The target is the transcription elongation factor GreA/GreB C-terminal domain-containing protein from Myxococcia.

Target sequence: MSKAFTREDDSIAPGPEAPAPRLAPGEVRYVTPEGFRALQRELDLQDPSSRRAKMLSATLPLLTVHAPRCEGRAVFGCWVVLRDESGGETSWRIVGPDEADAREHRLSVASPLARELLGKQAGDSVSIELPRGAAEFEIVAIGASDPATR

Starting minibinder sequence: LEEFLREGRRLAELPEREREEYLRRNRRSVRVPPELLEALREAGRNLRDPRQRQFFLSALAEGEFGAITRYVLAMIIIEDREQ

Here is the predicted structure of the unmutated complex.
Amino acid sequence: MSKAFTREDDSIAPGPEAPAPRLAPGEVRYVTPEGFRALQRELDLQDPSSRRAKMLSATLPLLTVHAPRCEGRAVFGCWVVLRDESGGETSWRIVGPDEADAREHRLSVASPLARELLGKQAGDSVSIELPRGAAEFEIVAIGASDPATR
Amino acid sequence: LEEFLREGRRLAELPEREREEYLRRNRRSVRVPPELLEALREAGRNLRDPRQRQFFLSALAEGEFGAITRYVLAMIIIEDREQ
Repeated sequence: MSKAFTREDDSIAPGPEAPAPRLAPGEVRYVTPEGFRALQRELDLQDPSSRRAKMLSATLPLLTVHAPRCEGRAVFGCWVVLRDESGGETSWRIVGPDEADAREHRLSVASPLARELLGKQAGDSVSIELPRGAAEFEIVAIGASDPATR
Repeated sequence: LEEFLREGRRLAELPEREREEYLRRNRRSVRVPPELLEALREAGRNLRDPRQRQFFLSALAEGEFGAITRYVLAMIIIEDREQ
């Protein structure tokens, strides 16, 4: 049996883990203030020789902390409540790719769903392509805080 | 500030293993003394690279950080001054 074909990049680390970004000319990579602080705290707890510490050290300086106001339109950092075609409601915060985590209801701004949501208002509908067809959602509410903890 | 930068330079001149050991021992975030924090904010506002300036000031927002962040911030100022 040959060991030469073992993949070296099989990370199983939980939570958001972005590779060290290489920003294209003019590219901006946003992060929420809360996400930046969480990543910074994570960095300071890491072993300095770890791959995660090296990745965070390279990544954090490239991020732009962004906190636009949530005033009726979905923008970066906003929480949105979506209703699916079956009437189920789910809330999401639109956040940077490096802090995204579906288990924590943090939706990457780079995702197809977030791209459709940006600029929309409560009452608007959005549609995204899924492997099994288009999925449609209605925006029920937009706000600065998690509706589940109000 | 100058003491903060001297420590950064000292760490940068250490062999990698020794620097990592120092950083490992000092990982816990520590509240930055107010006088140093204000000096760091002033230095950060004067950084020439806008991306470094925003990162630097964001890292200071809560007034505390651990040794890894401290080292990164010091090296940013040192390298900016050498340009």

Every structure and binding outcome described here was computed, not measured in an experiment.

The first mutant changed the binder's Leu23 to Phe, Ala67 to Gly and Glu79 to Arg. Leu23 had rested on target Pro48, Ala67 had grazed target Asp44, and Glu79 had no lasting contact. This mutant was predicted to bind more strongly than the start and became the working design. Phe23 still lay against Pro48, while binder Arg27 gained contacts with target Leu45 and Asp47, and binder Arg51 a hydrogen bond to the backbone of target Leu62. Aromatic rings stack well on proline, which may have helped, but no swap was isolated.

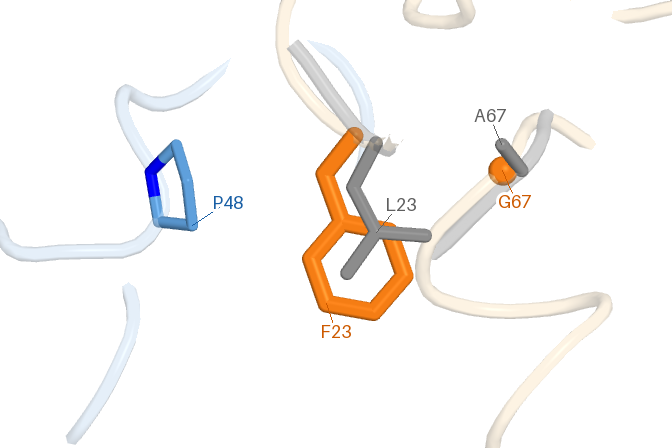
Leu23 to Phe and Ala67 to Gly near target Pro48, with the old binder laid onto the new pose, old side chains gray, new ones orange and target residues blue. In every panel, a dashed line is a polar contact in that particular model; the text follows the consensus of the predictions, so the two can differ.

The next mutant changed Glu62 to Lys, Tyr71 to Ser and Arg79 to Met. Only Glu62 had engaged the target, forming salt bridges with its Arg37 and Arg41. The modelled hold was far looser than the working design's, and no reliable pose emerged. A positive lysine facing those arginines was a plausible cause, though the other swaps could have disturbed the fold.

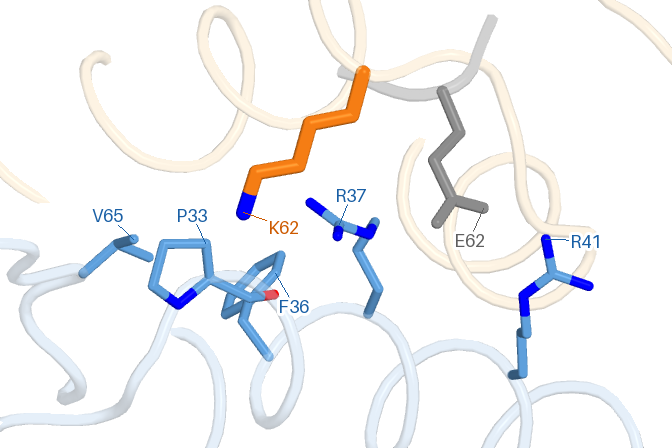
Glu62 to Lys, laid onto the earlier pose, with target Phe36, Arg37 and Arg41.

Glu13 to Arg, Arg51 to His and Gln54 to Asn were tried together. Glu13 had no regular target partner; in the binder's fourth helix, Arg51 had bonded to the target's Leu62 backbone and Gln54 had leaned on its Thr64. The result was a loss of predicted affinity. His51 only brushed the target, whereas Asn54 hydrogen-bonded to the backbone of target Val65, which binder Ser58 now also touched. Losing arginine's reach may have outweighed these gains.

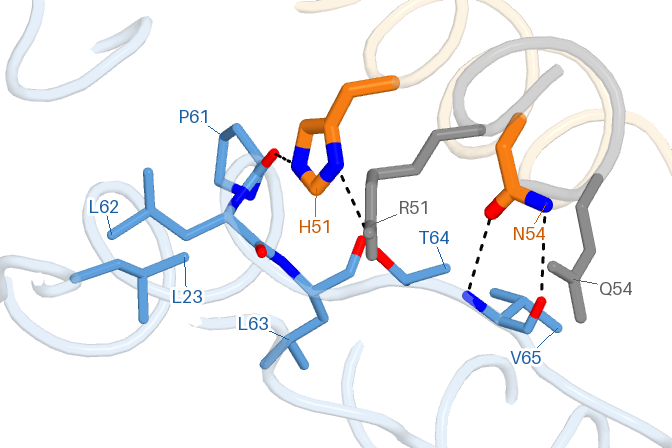
Arg51 to His and Gln54 to Asn beside target Pro61, Leu62, Thr64 and Val65.

A single swap, Phe23 to Asn, altered the second-helix residue covering target Pro48. It was predicted to be highly detrimental to binding, and the binder could not be placed with confidence. Small, polar asparagine probably could not supply the nonpolar surface that leucine and phenylalanine had both offered the proline.

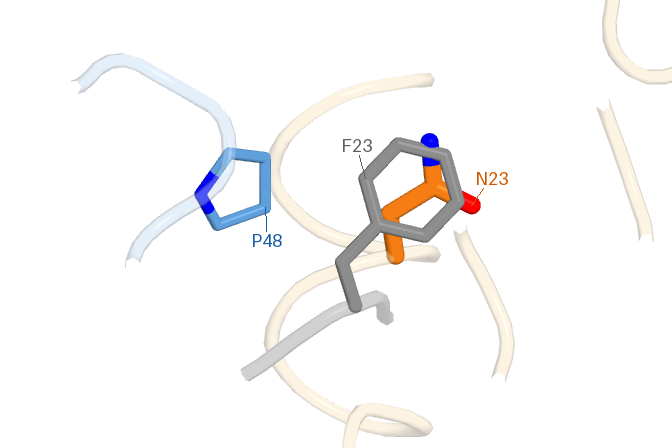
Phe23 to Asn beside target Pro48.

Another mutant combined Arg19 to Glu, Gln54 to Met and Ile68 to Leu. Arg19 had no steady partner on the target, Gln54 had touched its Thr64, and Ile68, in the fifth helix, had nestled against its Leu43 and Pro48. The mutant was computed to be a much weaker binder than the working design, with no dependable pose. Methionine lacks glutamine's amide and leucine branches differently from isoleucine, but the cause remained unresolved.

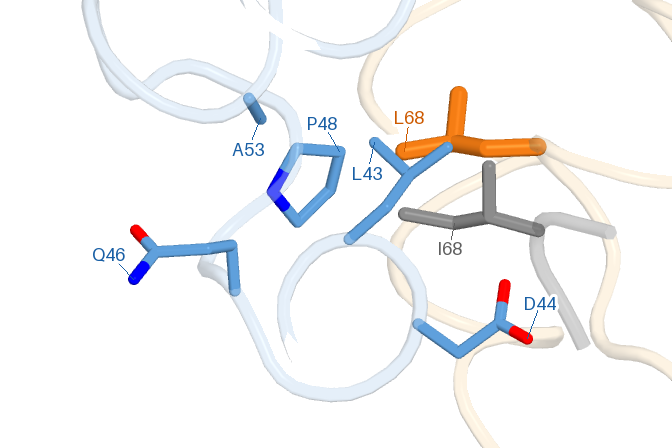
Ile68 to Leu among target Leu43, Asp44, Pro48 and Ala53.

Glu20 to Leu, Phe23 to Leu and Phe55 to Trp came next. Glu20 had lain against target Pro48 and Ser49, Phe23 against Pro48, and Phe55 against the target's hydrophobic patch of Phe36, Leu60 and Pro61. The predicted grip became far looser, and the pose was uncertain. Leu23 had been tolerated in the starting design, so suspicion fell more on the other swaps, particularly a tryptophan that might overfill the patch.

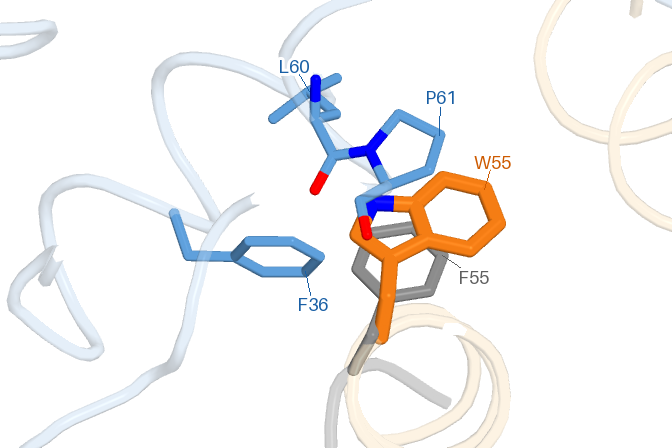
Phe55 to Trp beside target Phe36, Leu60 and Pro61.

The following mutant changed Arg51 to Val, Ala59 to Gln and Gly66 to Lys. Arg51 had reached the backbone of target Leu62, while the backbones of Ala59 and Gly66 had hydrogen-bonded to target Gln40 and Asp44, respectively. Predicted affinity fell steeply, with no trustworthy placement. Valine could not replace arginine's bond, and long side chains at 59 and 66 may have crowded places where the binder's backbone approached closely.

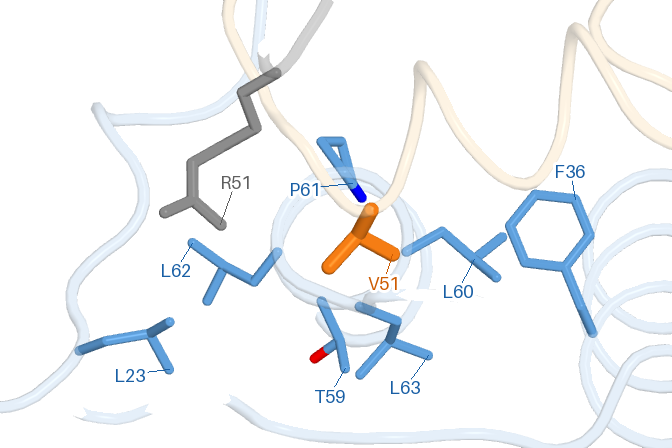
Arg51 to Val, laid onto the earlier pose, near target Leu60, Pro61 and Leu62.

Gln54 to Asn and Glu62 to Asp each shortened a side chain while keeping its chemistry. Gln54 had touched target Thr64, and Glu62 had paired with target Arg37 and Arg41. Together the swaps were predicted to be roughly neutral for binding and were not kept. Asn54 bonded to the target's Val65 backbone and binder Ser58 met Val65, but Asp62 paired only with Arg37. Binder Arg51 also lost its backbone bond, and binder Ile68 left target Pro48. Gains and losses apparently cancelled.

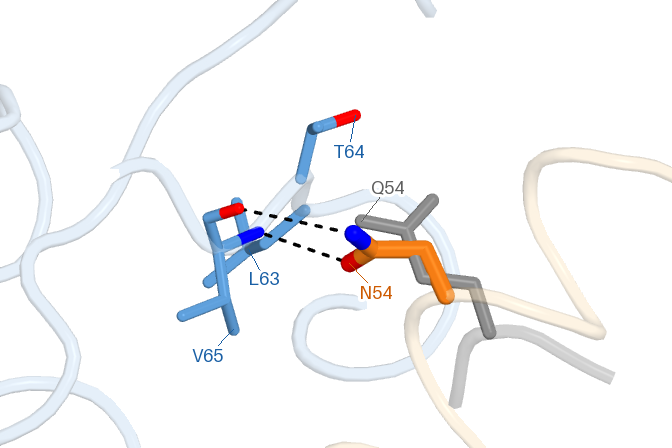
Gln54 to Asn beside target Leu63, Thr64 and Val65.

Glu64 to Asp, Thr69 to Ile and Arg79 to Met were then combined. Glu64, in a binder loop, had formed a salt bridge with target Arg41. Thr69 had hydrogen-bonded to target Asp44 through both backbone and side chain, and Arg79 had no persistent contact. This mutant was a far weaker predicted binder than the working design and lacked a credible pose. Isoleucine has no hydroxyl to offer Asp44, and aspartate may have fallen short of Arg41; either could have mattered.

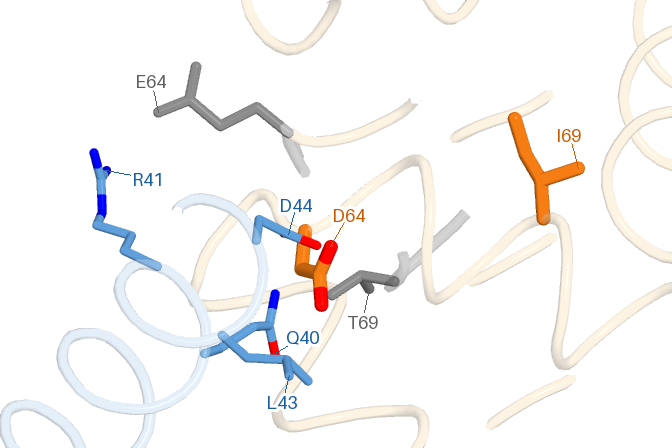
Thr69 to Ile and Glu64 to Asp, laid onto the earlier pose, with target Gln40, Arg41, Leu43 and Asp44.

Glu64 to Met, made alone, replaced that acidic partner of target Arg41 with a neutral side chain of similar length. It left the modelled hold much looser. Met64 merely skimmed target Gln40, and the salt bridge was gone. Length alone was evidently not enough, suggesting that the negative charge mattered here.

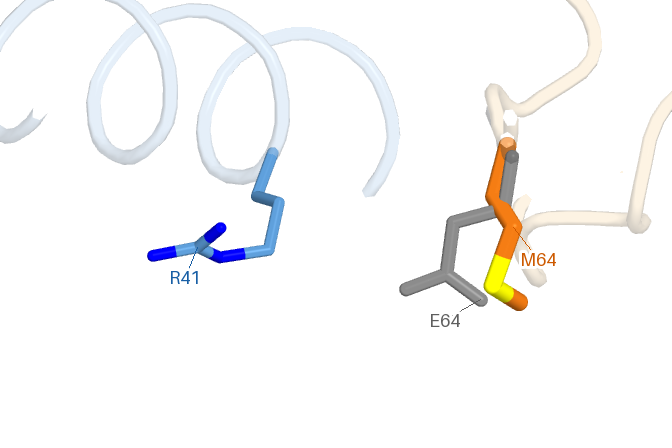
Glu64 to Met beside target Arg41.

The next pair was Arg24 to Tyr and Ser58 to Thr. Arg24 had formed a salt bridge with target Asp47 and lain along Pro48, while Ser58 had sat against target Phe36. A large loss of predicted affinity followed, and the modelling settled on no convincing pose. Tyrosine could not reproduce the charge pairing, and threonine's extra methyl may have crowded Phe36, but their effects were not separated.

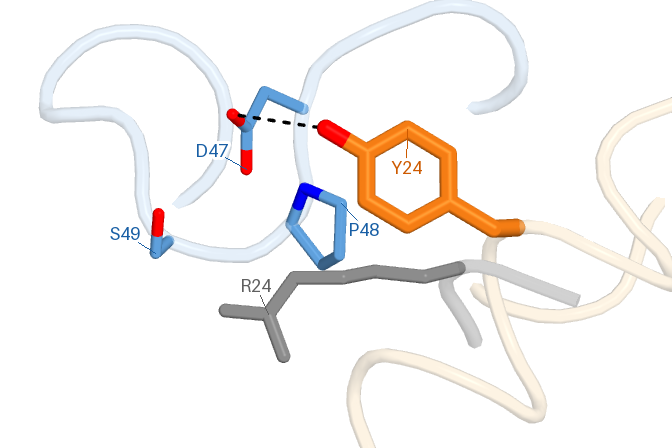
Arg24 to Tyr beside target Asp47, Pro48 and Ser49.

Gln54 to Leu was paired with Gly67 to Glu. Gln54 had rested on target Thr64, and Gly67 had lightly touched target Asp44. The pair was predicted to harm binding severely, leaving the binder's position unresolved. Glutamate could have been repelled by Asp44, and leucine's side chain could not hydrogen-bond to the nearby target backbone.

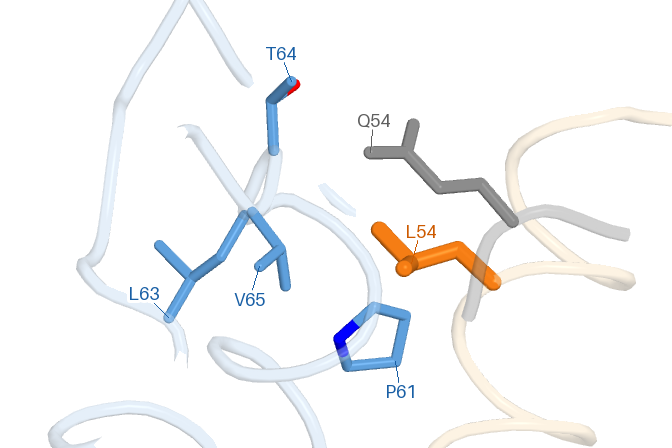
Gln54 to Leu, laid onto the earlier pose, near target Pro61, Leu63, Thr64 and Val65.

Gln54 to Phe and Glu64 to Tyr put aromatic rings where the binder had contacted target Thr64 and Arg41, respectively. The mutant was expected to bind far more weakly than the working design, and no pose was well supported. Removing the charge at 64 had already been costly on its own, so the phenylalanine could not be judged separately.

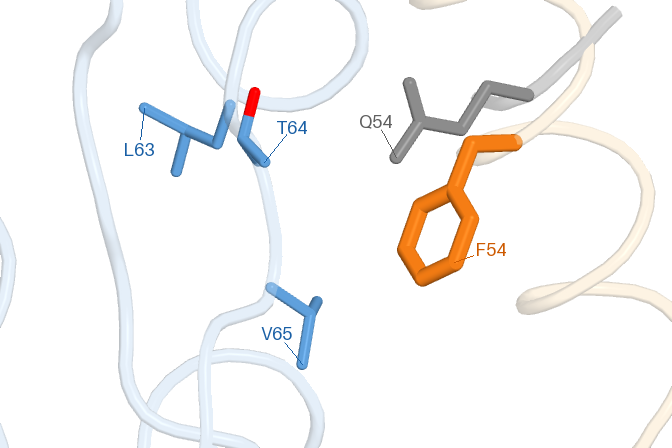
Gln54 to Phe beside target Leu63, Thr64 and Val65.

Arg51 to Ile and Glu62 to Tyr replaced the binder's partners for the target's Leu62 backbone and for its Arg37 and Arg41. The computed hold was looser than the working design's. Ile51 lay against target Leu62 and Tyr62 against target Arg37, so both still reached the surface. That packing apparently did not repay the lost hydrogen bond and salt bridges.

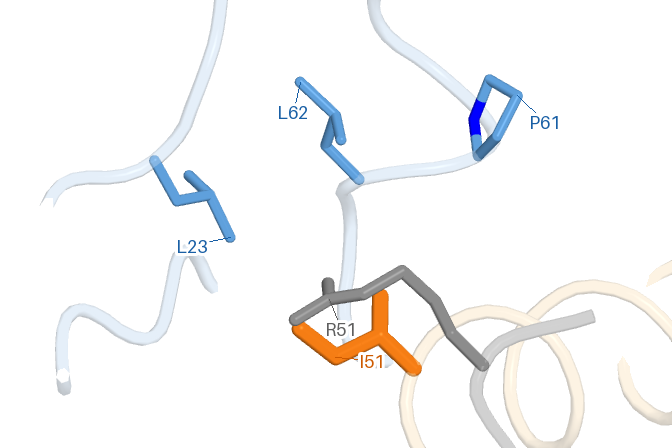
Arg51 to Ile near target Leu23, Pro61 and Leu62.

Glu62 to Asp was also tried with Ile68 to Arg. Glu62 had paired with target Arg37 and Arg41; Ile68 had touched target Leu43 and Pro48 and bonded to Asp44 through its backbone. The mutant gained predicted affinity and became the working design, carrying both swaps forward. Arg68 stayed against Leu43 and reached a hydrogen bond with target Ser57, while Asp62 made no lasting contact. Arginine's nonpolar stem and polar tip may have suited this mixed surface, although that swap was never tested alone.

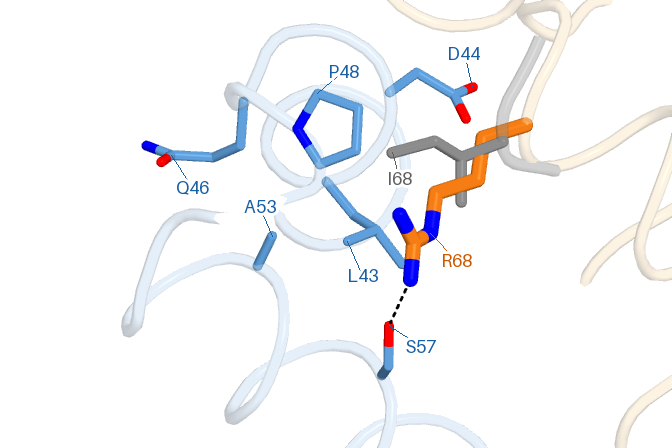
Ile68 to Arg among target Leu43, Asp44, Pro48 and Ser57.

Gln54 to Asn was then made by itself in this new background, where Gln54 only grazed target Thr64 and Val65. It was predicted to benefit binding and was kept. Asn54 settled against both residues and hydrogen-bonded to the Val65 backbone. Binder Asp62 regained contact with target Arg37 and Arg41, while binder Arg51 and Arg68 lost their hydrogen bonds to target Leu62 and Ser57. The shorter amide probably fitted this site better, a benefit that accompanying swaps or the different background may have masked earlier.

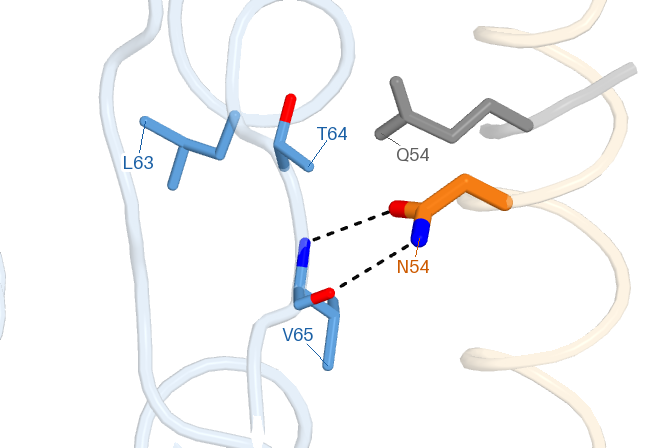
Gln54 to Asn beside target Leu63, Thr64 and Val65.

This mutant was the best design overall, with a confidently modelled interface and far stronger predicted binding than the start. It carried Leu23 to Phe, Gln54 to Asn, Glu62 to Asp, Ala67 to Gly, Ile68 to Arg and Glu79 to Arg.

Final sequence: LEEFLREGRRLAELPEREREEYFRRNRRSVRVPPELLEALREAGRNLRDPRQRNFFLSALADGEFGGRTRYVLAMIIIRDREQ

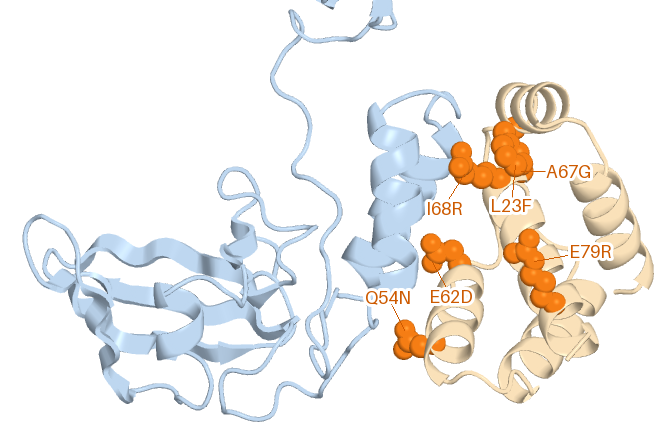
The whole final complex, with the target pale blue, the binder pale orange and side chains that differ from the start as orange spheres.

The predictions favored nonpolar cover for the target's hydrophobic spots: binder Phe23 on target Pro48, binder Phe55 on target Phe36, Leu60 and Pro61, and the stem of binder Arg68 on target Leu43. Around these they favored matched charges, with binder Asp62 and Glu64 available to the target's Arg37 and Arg41, and binder Arg24 and Arg27 facing its Asp47. Compact polar groups completed the interface: binder Asn54 at the backbone of target Val65, and binder Thr69, with the Gly66 backbone, at target Asp44.

The clearest things to avoid, each predicted from a lone swap, were a small polar residue at binder position 23 and a neutral replacement for Glu64. Less certainly, because the swaps came in groups, the predictions disfavored a positive charge at binder position 62, hydrophobic residues at 54 or 69, loss of Arg24, and extra bulk at 55, 58, 59, 66 or 67.